A nanobody against a Rhodospirillales response regulator

The binder, a nanobody, covers a patch of helices and neighboring loops on a response regulator from Rhodospirillales. Aromatic and aliphatic side chains lie among charged ones on this surface.

Target sequence: MIDAPVKRVLVIDDDQGFRDFARDAALSQGWAVETAANGQGGCTAFTRFKPDVVVLDIVMPEMDGFEVLRWFAQSGAVAKFIVLTGYNPDYANAAEKLGGAMGLNQVQMLTKPVRLATLVAAIAG

Starting binder sequence: DVQLVESGGGLVQPGGSLRLSCAASGRTIEFDSMGWFRQAPGKAREFVVAINLVGETHDAVSLEGRFTISRDNAKNTVYLQINSLRPEDTAVYYCASRFGQRNEYGTSESDYDYWGQGTLVTVSS

Modelled complex:
Amino acid sequence: MIDAPVKRVLVIDDDQGFRDFARDAALSQGWAVETAANGQGGCTAFTRFKPDVVVLDIVMPEMDGFEVLRWFAQSGAVAKFIVLTGYNPDYANAAEKLGGAMGLNQVQMLTKPVRLATLVAAIAG
Amino acid sequence: DVQLVESGGGLVQPGGSLRLSCAASGRTIEFDSMGWFRQAPGKAREFVVAINLVGETHDAVSLEGRFTISRDNAKNTVYLQINSLRPEDTAVYYCASRFGQRNEYGTSESDYDYWGQGTLVTVSS
Repeated sequence: MIDAPVKRVLVIDDDQGFRDFARDAALSQGWAVETAANGQGGCTAFTRFKPDVVVLDIVMPEMDGFEVLRWFAQSGAVAKFIVLTGYNPDYANAAEKLGGAMGLNQVQMLTKPVRLATLVAAIAG
Repeated sequence: DVQLVESGGGLVQPGGSLRLSCAASGRTIEFDSMGWFRQAPGKAREFVVAINLVGETHDAVSLEGRFTISRDNAKNTVYLQINSLRPEDTAVYYCASRFGQRNEYGTSESDYDYWGQGTLVTVSS
């Protein structure tokens, strides 16, 4: 019996409620999951955990998700990025433009609040 | 690394208007939050006005809306429009930048990473 590699998901969000929600969603799908409460923890976890998918909140009270996204791009990260935004579409447009300008090749934007099925589908895709 | 150069200062009459420019080089400021500060003789440098990467602005309430920031990303430049000039507006005016956006506008010097050399505005008495 050969086990297929499981999807590895890193969730970077300063809201514990969302981290718990996303962890539960990933575990329900049989995925490996790590969470980080801030950008520094996220960058450290990326290097150690080597995720296939990064779920990143672009607006965090104490650290800007734009800075985190730039860090990933500058470090040559290879992963799918699911970027979560609030209701203002201008931030989503800015994040997508930054990702493209800096060479991130898989960036998908989602608006919070996000439904379980939507998050799972984005990670799976 | 970004370099910021302010220009447009000079001697003006009370009640007049002046437009300052802050030209950026070294990289685009398209994804930066930008601010203007000023330092009157013998005083601490104080916040004037800021603009985020999506064009939202915040100004010091004490300045009564007389100071307006704008950005022109195509020219990699931000502007400060100063109206109804008063003798107490005499100061060196500084442009400052920080990559990205936090959930609050930066009203403190420590919120910004890069600073210009300043341009002197003198309002005759």

Numbering runs sequentially along each chain and follows no antibody scheme. The target's helices present Phe66, Glu67, Arg70, Asp90, Tyr91, Ala94, Lys97 and Leu98, while its loops supply Ile58 through Asp64, and Asn88. All structures and binding outcomes here are computed, not measured in a laboratory. Each step makes one change to the parent sequence, meaning the best binder so far.

1. Is Phe31Tyr predicted to improve on the parent sequence? No, it is a large setback. In CDR1, Phe31 rests against the target's helical Lys97 and Leu98, and the variant has no reliable pose. Tyrosine adds only a hydroxyl, so the site may lack room or a polar partner for it.

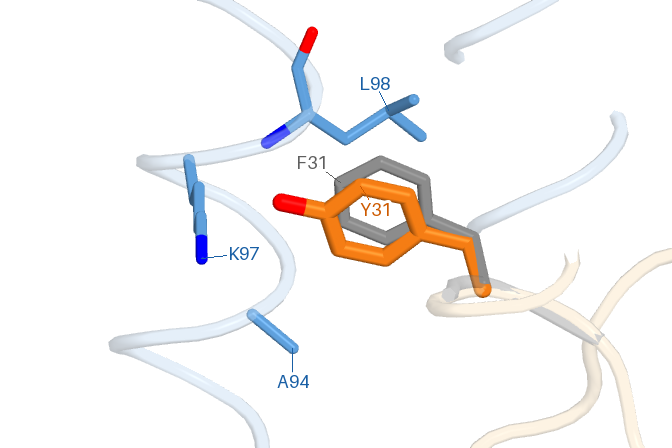
Phe31Tyr laid onto the parent's pose near target Ala94, Lys97 and Leu98, with the old side chain gray, the new one orange and target residues blue. Here and below, any dashes link polar atoms that lie close in one sampled model; the discussion ignores those that don't recur across predictions.

2. Is Gly100Asp a gain or a loss for predicted binding? Seemingly a loss. Gly100, in CDR3, only grazes target Asp64 and Phe66. The variant cannot be placed with confidence, but a side chain may crowd this spot, and an acidic one could also repel Asp64.

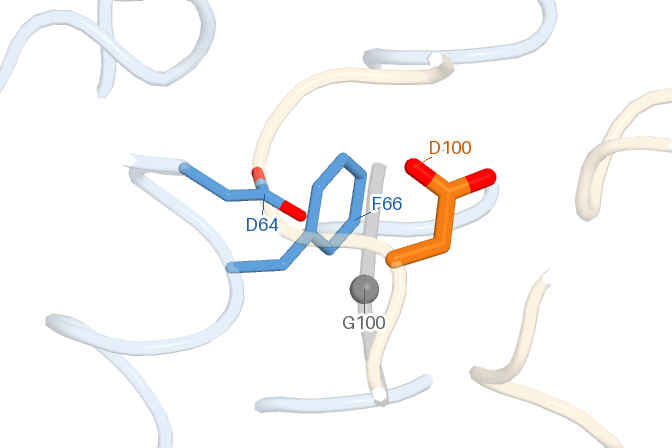
Gly100Asp laid onto the parent's pose, with target Asp64 and Phe66.

3. Imagine the parent sequence with only Gln101Leu changed: how would its affinity compare? It is predicted to be higher. This CDR3 residue keeps its backbone hydrogen bond to target Asp64 and its contact with Tyr91, and now also packs against Asp64. Leucine's compact, nonpolar side chain probably fits better beside the aromatic ring. Leu101 is carried forward.

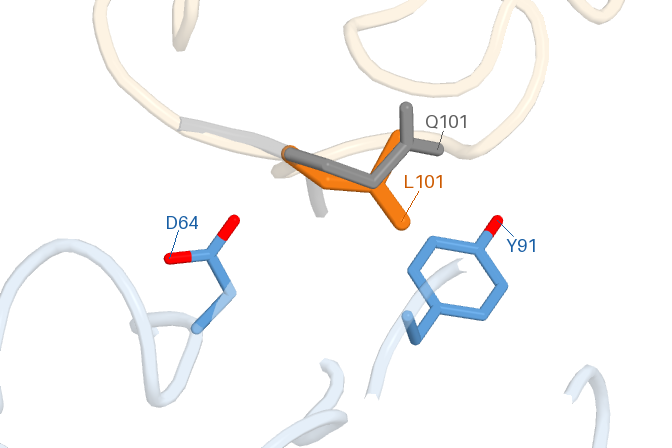
Gln101Leu beside target Asp64 and Tyr91.

4. Would Phe31Leu bind more weakly than the parent sequence, or more strongly? Much more weakly, the prediction says. The CDR1 ring lies against target Lys97 and Leu98, and with leucine no dependable pose emerges. Hydrophobic character alone seems insufficient without the ring's broad face.

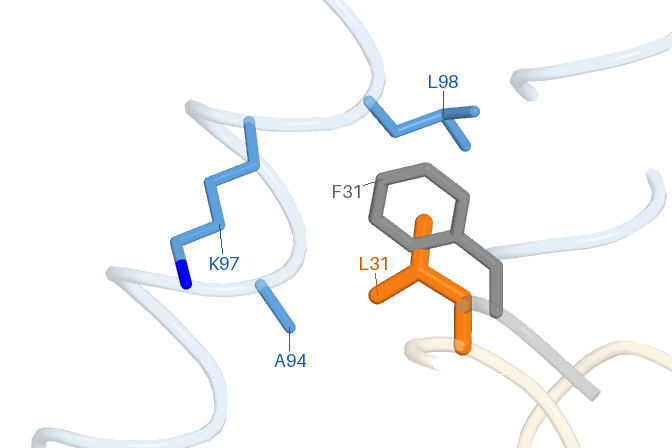
Phe31Leu with target Ala94, Lys97 and Leu98.

5. What is the binding verdict on Phe31Trp? Unfavorable, with weaker predicted binding. Tryptophan retains the contacts with target Lys97 and Leu98 and reaches Ala94, while binder Arg98 gains a salt bridge to target Asp64. These added contacts do not explain the loss, though the larger ring may fit less comfortably.

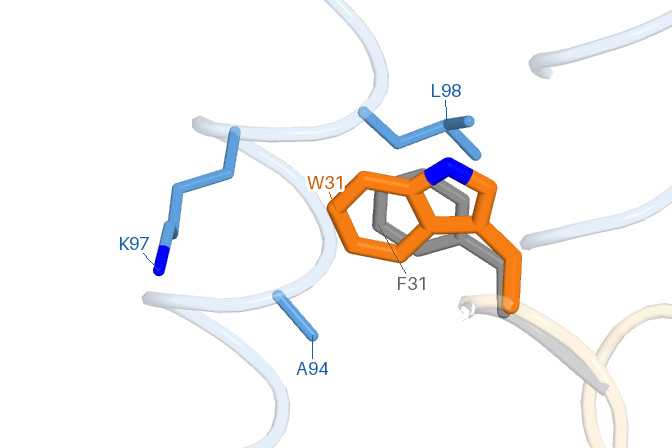
Phe31Trp with target Ala94, Lys97 and Leu98.

6. Should Val54Asp be considered a downgrade from the parent sequence? Yes, a large predicted downgrade. Val54 in CDR2 nestles against the target's helical Asp90 and Tyr91, whereas the variant's placement is uncertain. Aspartate probably sacrifices nonpolar packing while bringing a negative charge close to Asp90.

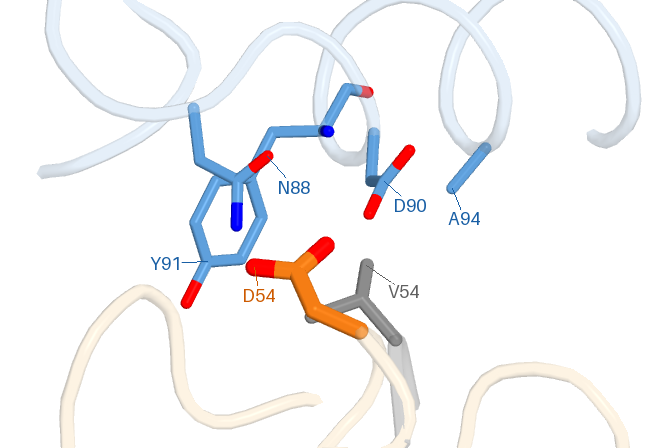
Val54Asp laid onto the parent's pose, with target Asn88, Asp90, Tyr91 and Ala94.

7. Is Gly100Arg expected to be an improvement? No, it ranks far below the parent sequence. Glycine's light touch on target Asp64 and Phe66 gives way to an unresolved binding arrangement. Since both charges fare poorly here, CDR3 probably depends on glycine's small size or backbone freedom.

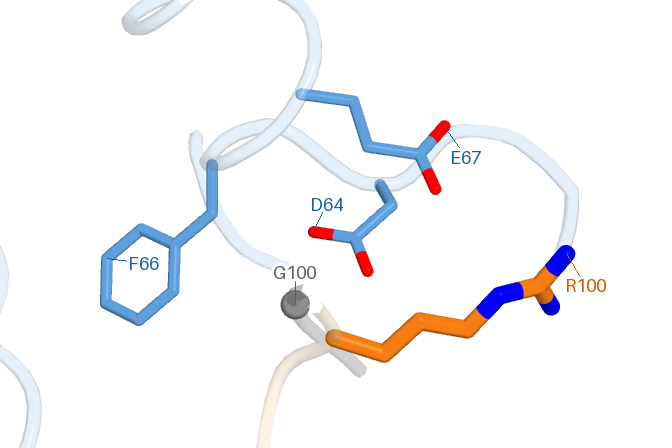
Gly100Arg with target Asp64, Phe66 and Glu67.

8. Does Phe99Gln bring a gain or a loss? Seemingly a large loss in modelled binding. Phe99 of CDR3 sits among target Phe66, Glu67, Arg70 and Leu98, spanning two helical stretches. The variant yields no trustworthy pose, suggesting that a flexible, polar amide cannot replace the ring's packing.

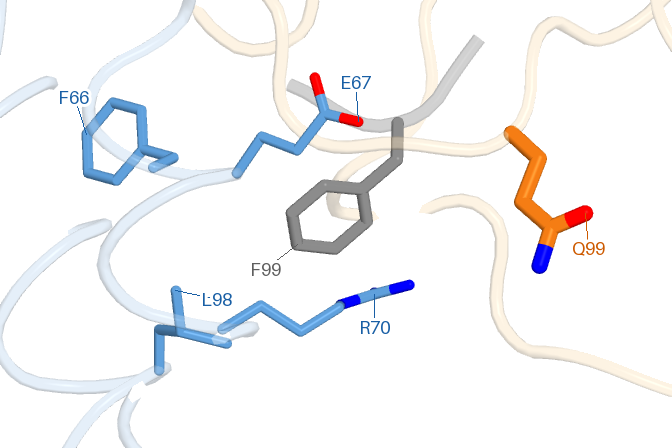
Phe99Gln with target Phe66, Glu67, Arg70 and Leu98.

9. If the binder differs from the parent sequence only by Leu53Tyr, how does its affinity compare? It is predicted to be far lower. Leu53 in CDR2 leans on target Phe66, and the tyrosine variant has no well-defined placement. A longer, rigid side chain with a polar tip may not fit this space.

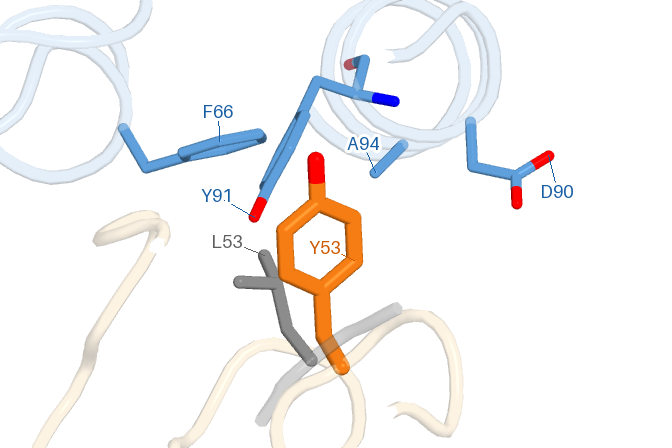
Leu53Tyr laid onto the parent's pose, with target Phe66, Asp90, Tyr91 and Ala94.

10. Would Asn52Asp weaken or strengthen binding? Probably neither, as the predictions are roughly equal. In the current parent, Asn52 of CDR2 just brushes target Tyr91. Aspartate packs against that residue and hydrogen-bonds to it, but binder Glu56 loses its own hydrogen bond to Tyr91. The effects may cancel, and Asn52 stays.

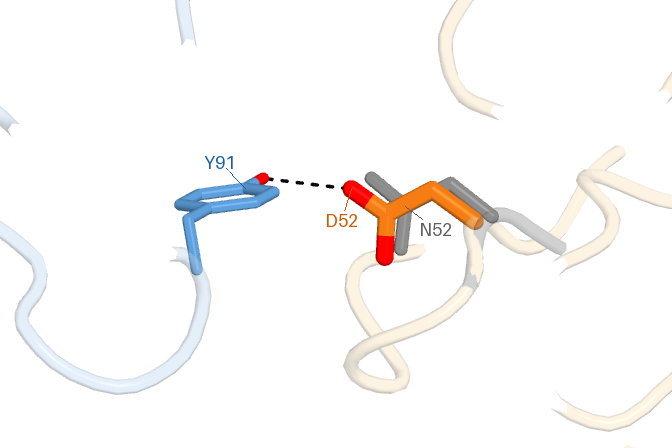
Asn52Asp beside target Tyr91.

11. What is the verdict on Phe99Leu? Strongly unfavorable for computed binding. The parent's ring contacts target Phe66, Glu67, Arg70 and Leu98, while the leucine variant finds no convincing pose. With both polar and aliphatic replacements faring badly, aromatic size and shape appear to matter here.

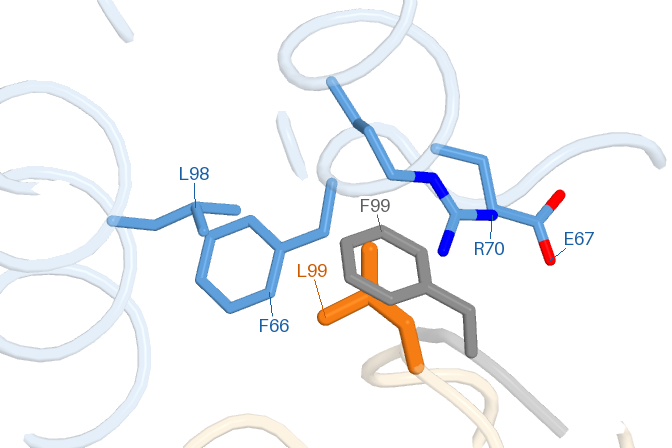
Phe99Leu with target Phe66, Glu67, Arg70 and Leu98.

12. Does Phe31Thr count as a downgrade? Yes, a severe one is predicted. Threonine is small and partly polar, and probably cannot cover target Lys97 and Leu98 as the CDR1 ring does. The modelled complex is too uncertain to assign new contacts.

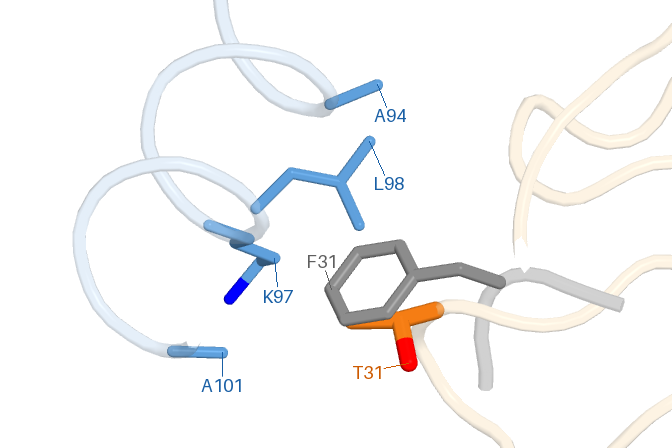
Phe31Thr with target Ala94, Lys97, Leu98 and Ala101.

13. Is Phe31Val predicted to do better than the parent sequence? No, far worse. Packing against target Lys97 and Leu98 again gives way to an unreliable pose. Smaller side chains and larger aromatics all lose ground, which suggests that this site closely matches phenylalanine's shape.

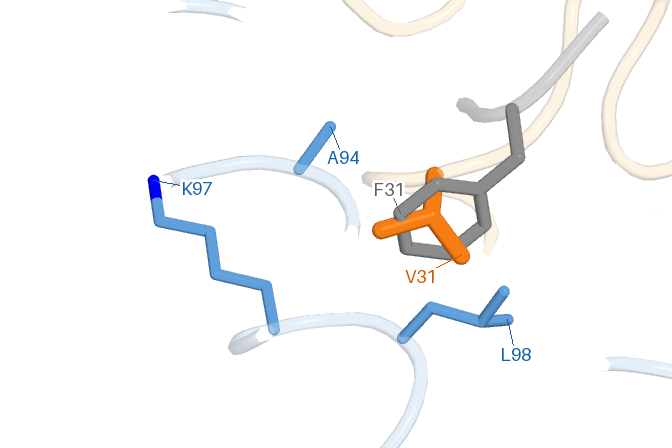
Phe31Val with target Ala94, Lys97 and Leu98.

14. Is Tyr105Arg a gain or a loss for binding? A gain, according to the prediction. Neither side chain at this CDR3 position makes a lasting contact with the target, so contacts do not explain the result. An effect on loop shape or a distant attraction to the acidic target loop is possible. Arg105 joins the parent sequence.

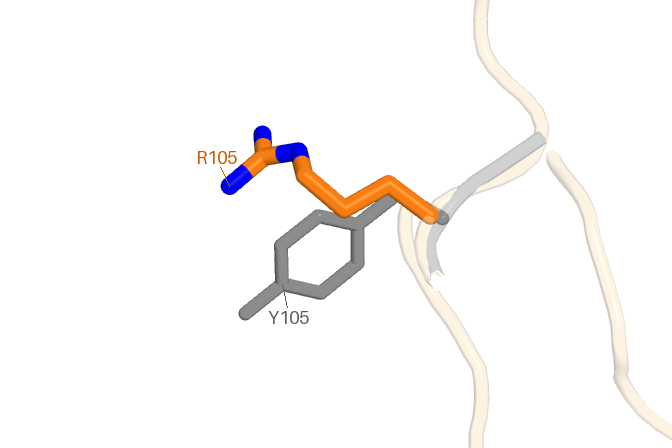
Tyr105Arg, with no target residue close enough to be drawn.

15. Picture the parent sequence with Leu101Tyr: what happens to its affinity? The computed affinity falls sharply. In the current parent, Leu101 packs against target Phe66 and Tyr91 and forms a backbone hydrogen bond to Asp64. Tyrosine keeps all of these and adds target Val59, so the contacts leave the drop unexplained. Its bulk or hydroxyl may be costly to accommodate.

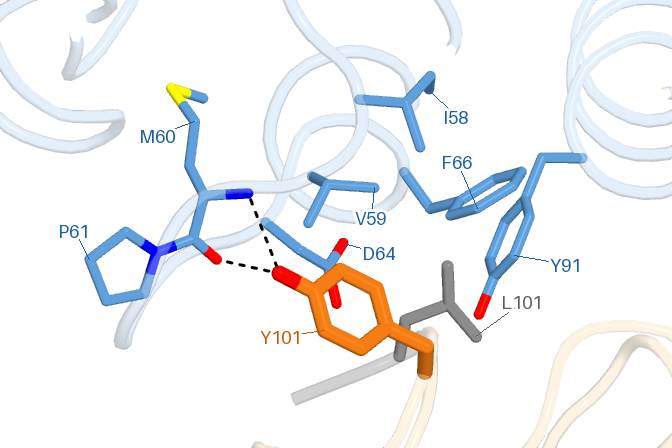
Leu101Tyr with target residues including Val59, Asp64, Phe66 and Tyr91.

16. Would Glu104Leu bind more weakly or more strongly? Probably neither, with predicted binding about level. In CDR3, glutamate skims target Val59, whereas leucine skims target Tyr91. Such marginal contact may be why exchanging a charge for a nonpolar group matters little. The parent keeps Glu104.

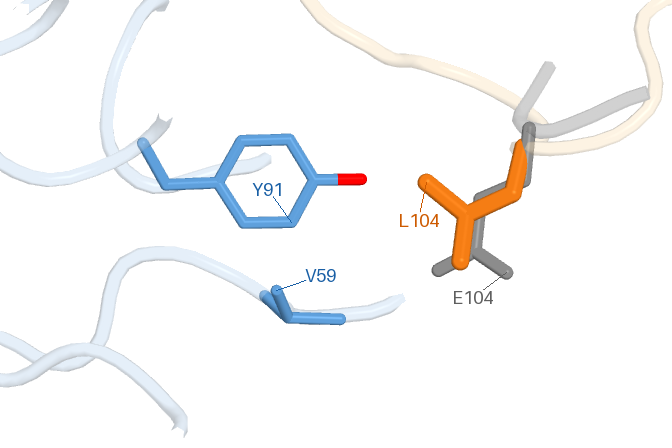
Glu104Leu with target Val59 and Tyr91.

17. What is the binding verdict on Ser110Glu? Indifferent, with no real difference predicted. This CDR3 position has no persistent target contact before or after the change. Elsewhere, binder Asn103 gains packing against target Pro61, without evident benefit. Ser110 is retained.

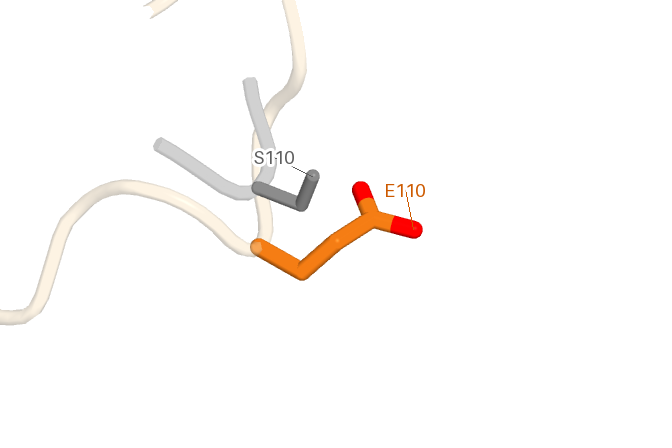
Ser110Glu, with no target residue near enough to be drawn.

18. Should Arg102Asn be considered a downgrade? No, it is a predicted upgrade. Arg102 in CDR3 makes a backbone hydrogen bond to target Asp64, while asparagine hardly touches that residue. Losing a bond does not account for the gain, although the shorter side chain might let the loop settle more favorably. Asn102 is carried forward.

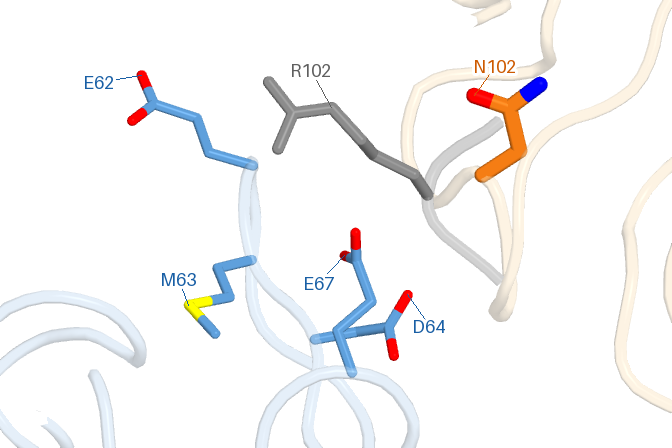
Arg102Asn with target Glu62, Met63, Asp64 and Glu67.

The best design overall is Gln101Leu + Arg102Asn + Tyr105Arg, with all three changes in CDR3. It ranks far above the starting binder, and its predicted interface is moderately confident.

Final binder sequence: DVQLVESGGGLVQPGGSLRLSCAASGRTIEFDSMGWFRQAPGKAREFVVAINLVGETHDAVSLEGRFTISRDNAKNTVYLQINSLRPEDTAVYYCASRFGLNNERGTSESDYDYWGQGTLVTVSS

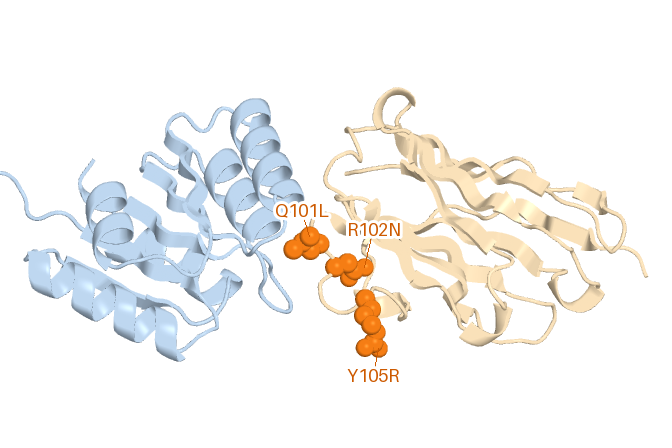
The whole final complex, with the target pale blue, the binder pale orange and the side chains that differ from the start shown as orange spheres.

Against this target, the predictions favor closely fitted nonpolar side chains from all three binder loops. They prefer phenylalanine at binder position 31, against target Lys97 and Leu98, and at position 99, among target Phe66, Glu67, Arg70 and Leu98. Compact aliphatic residues suit the other packing sites: binder Leu53 meets target Phe66, and binder Val54 meets target Asp90 and Tyr91. Binder Leu101 lies against target Val59, Asp64, Phe66 and Tyr91, with a backbone hydrogen bond to Asp64.

Around this core, the final model has salt bridges from binder Glu30 to target Lys97 and from binder Arg98 to target Glu67, and a hydrogen bond from binder Glu56 to target Tyr91, though no step changes these residues. The predictions also favor keeping the binder's Gly100 and adopting Asn102 and Arg105, the latter two for reasons the contacts do not reveal. They argue against shrinking either phenylalanine, placing larger aromatics at binder positions 31, 53 or 101, putting an acid at 54, or adding a charged side chain at 100.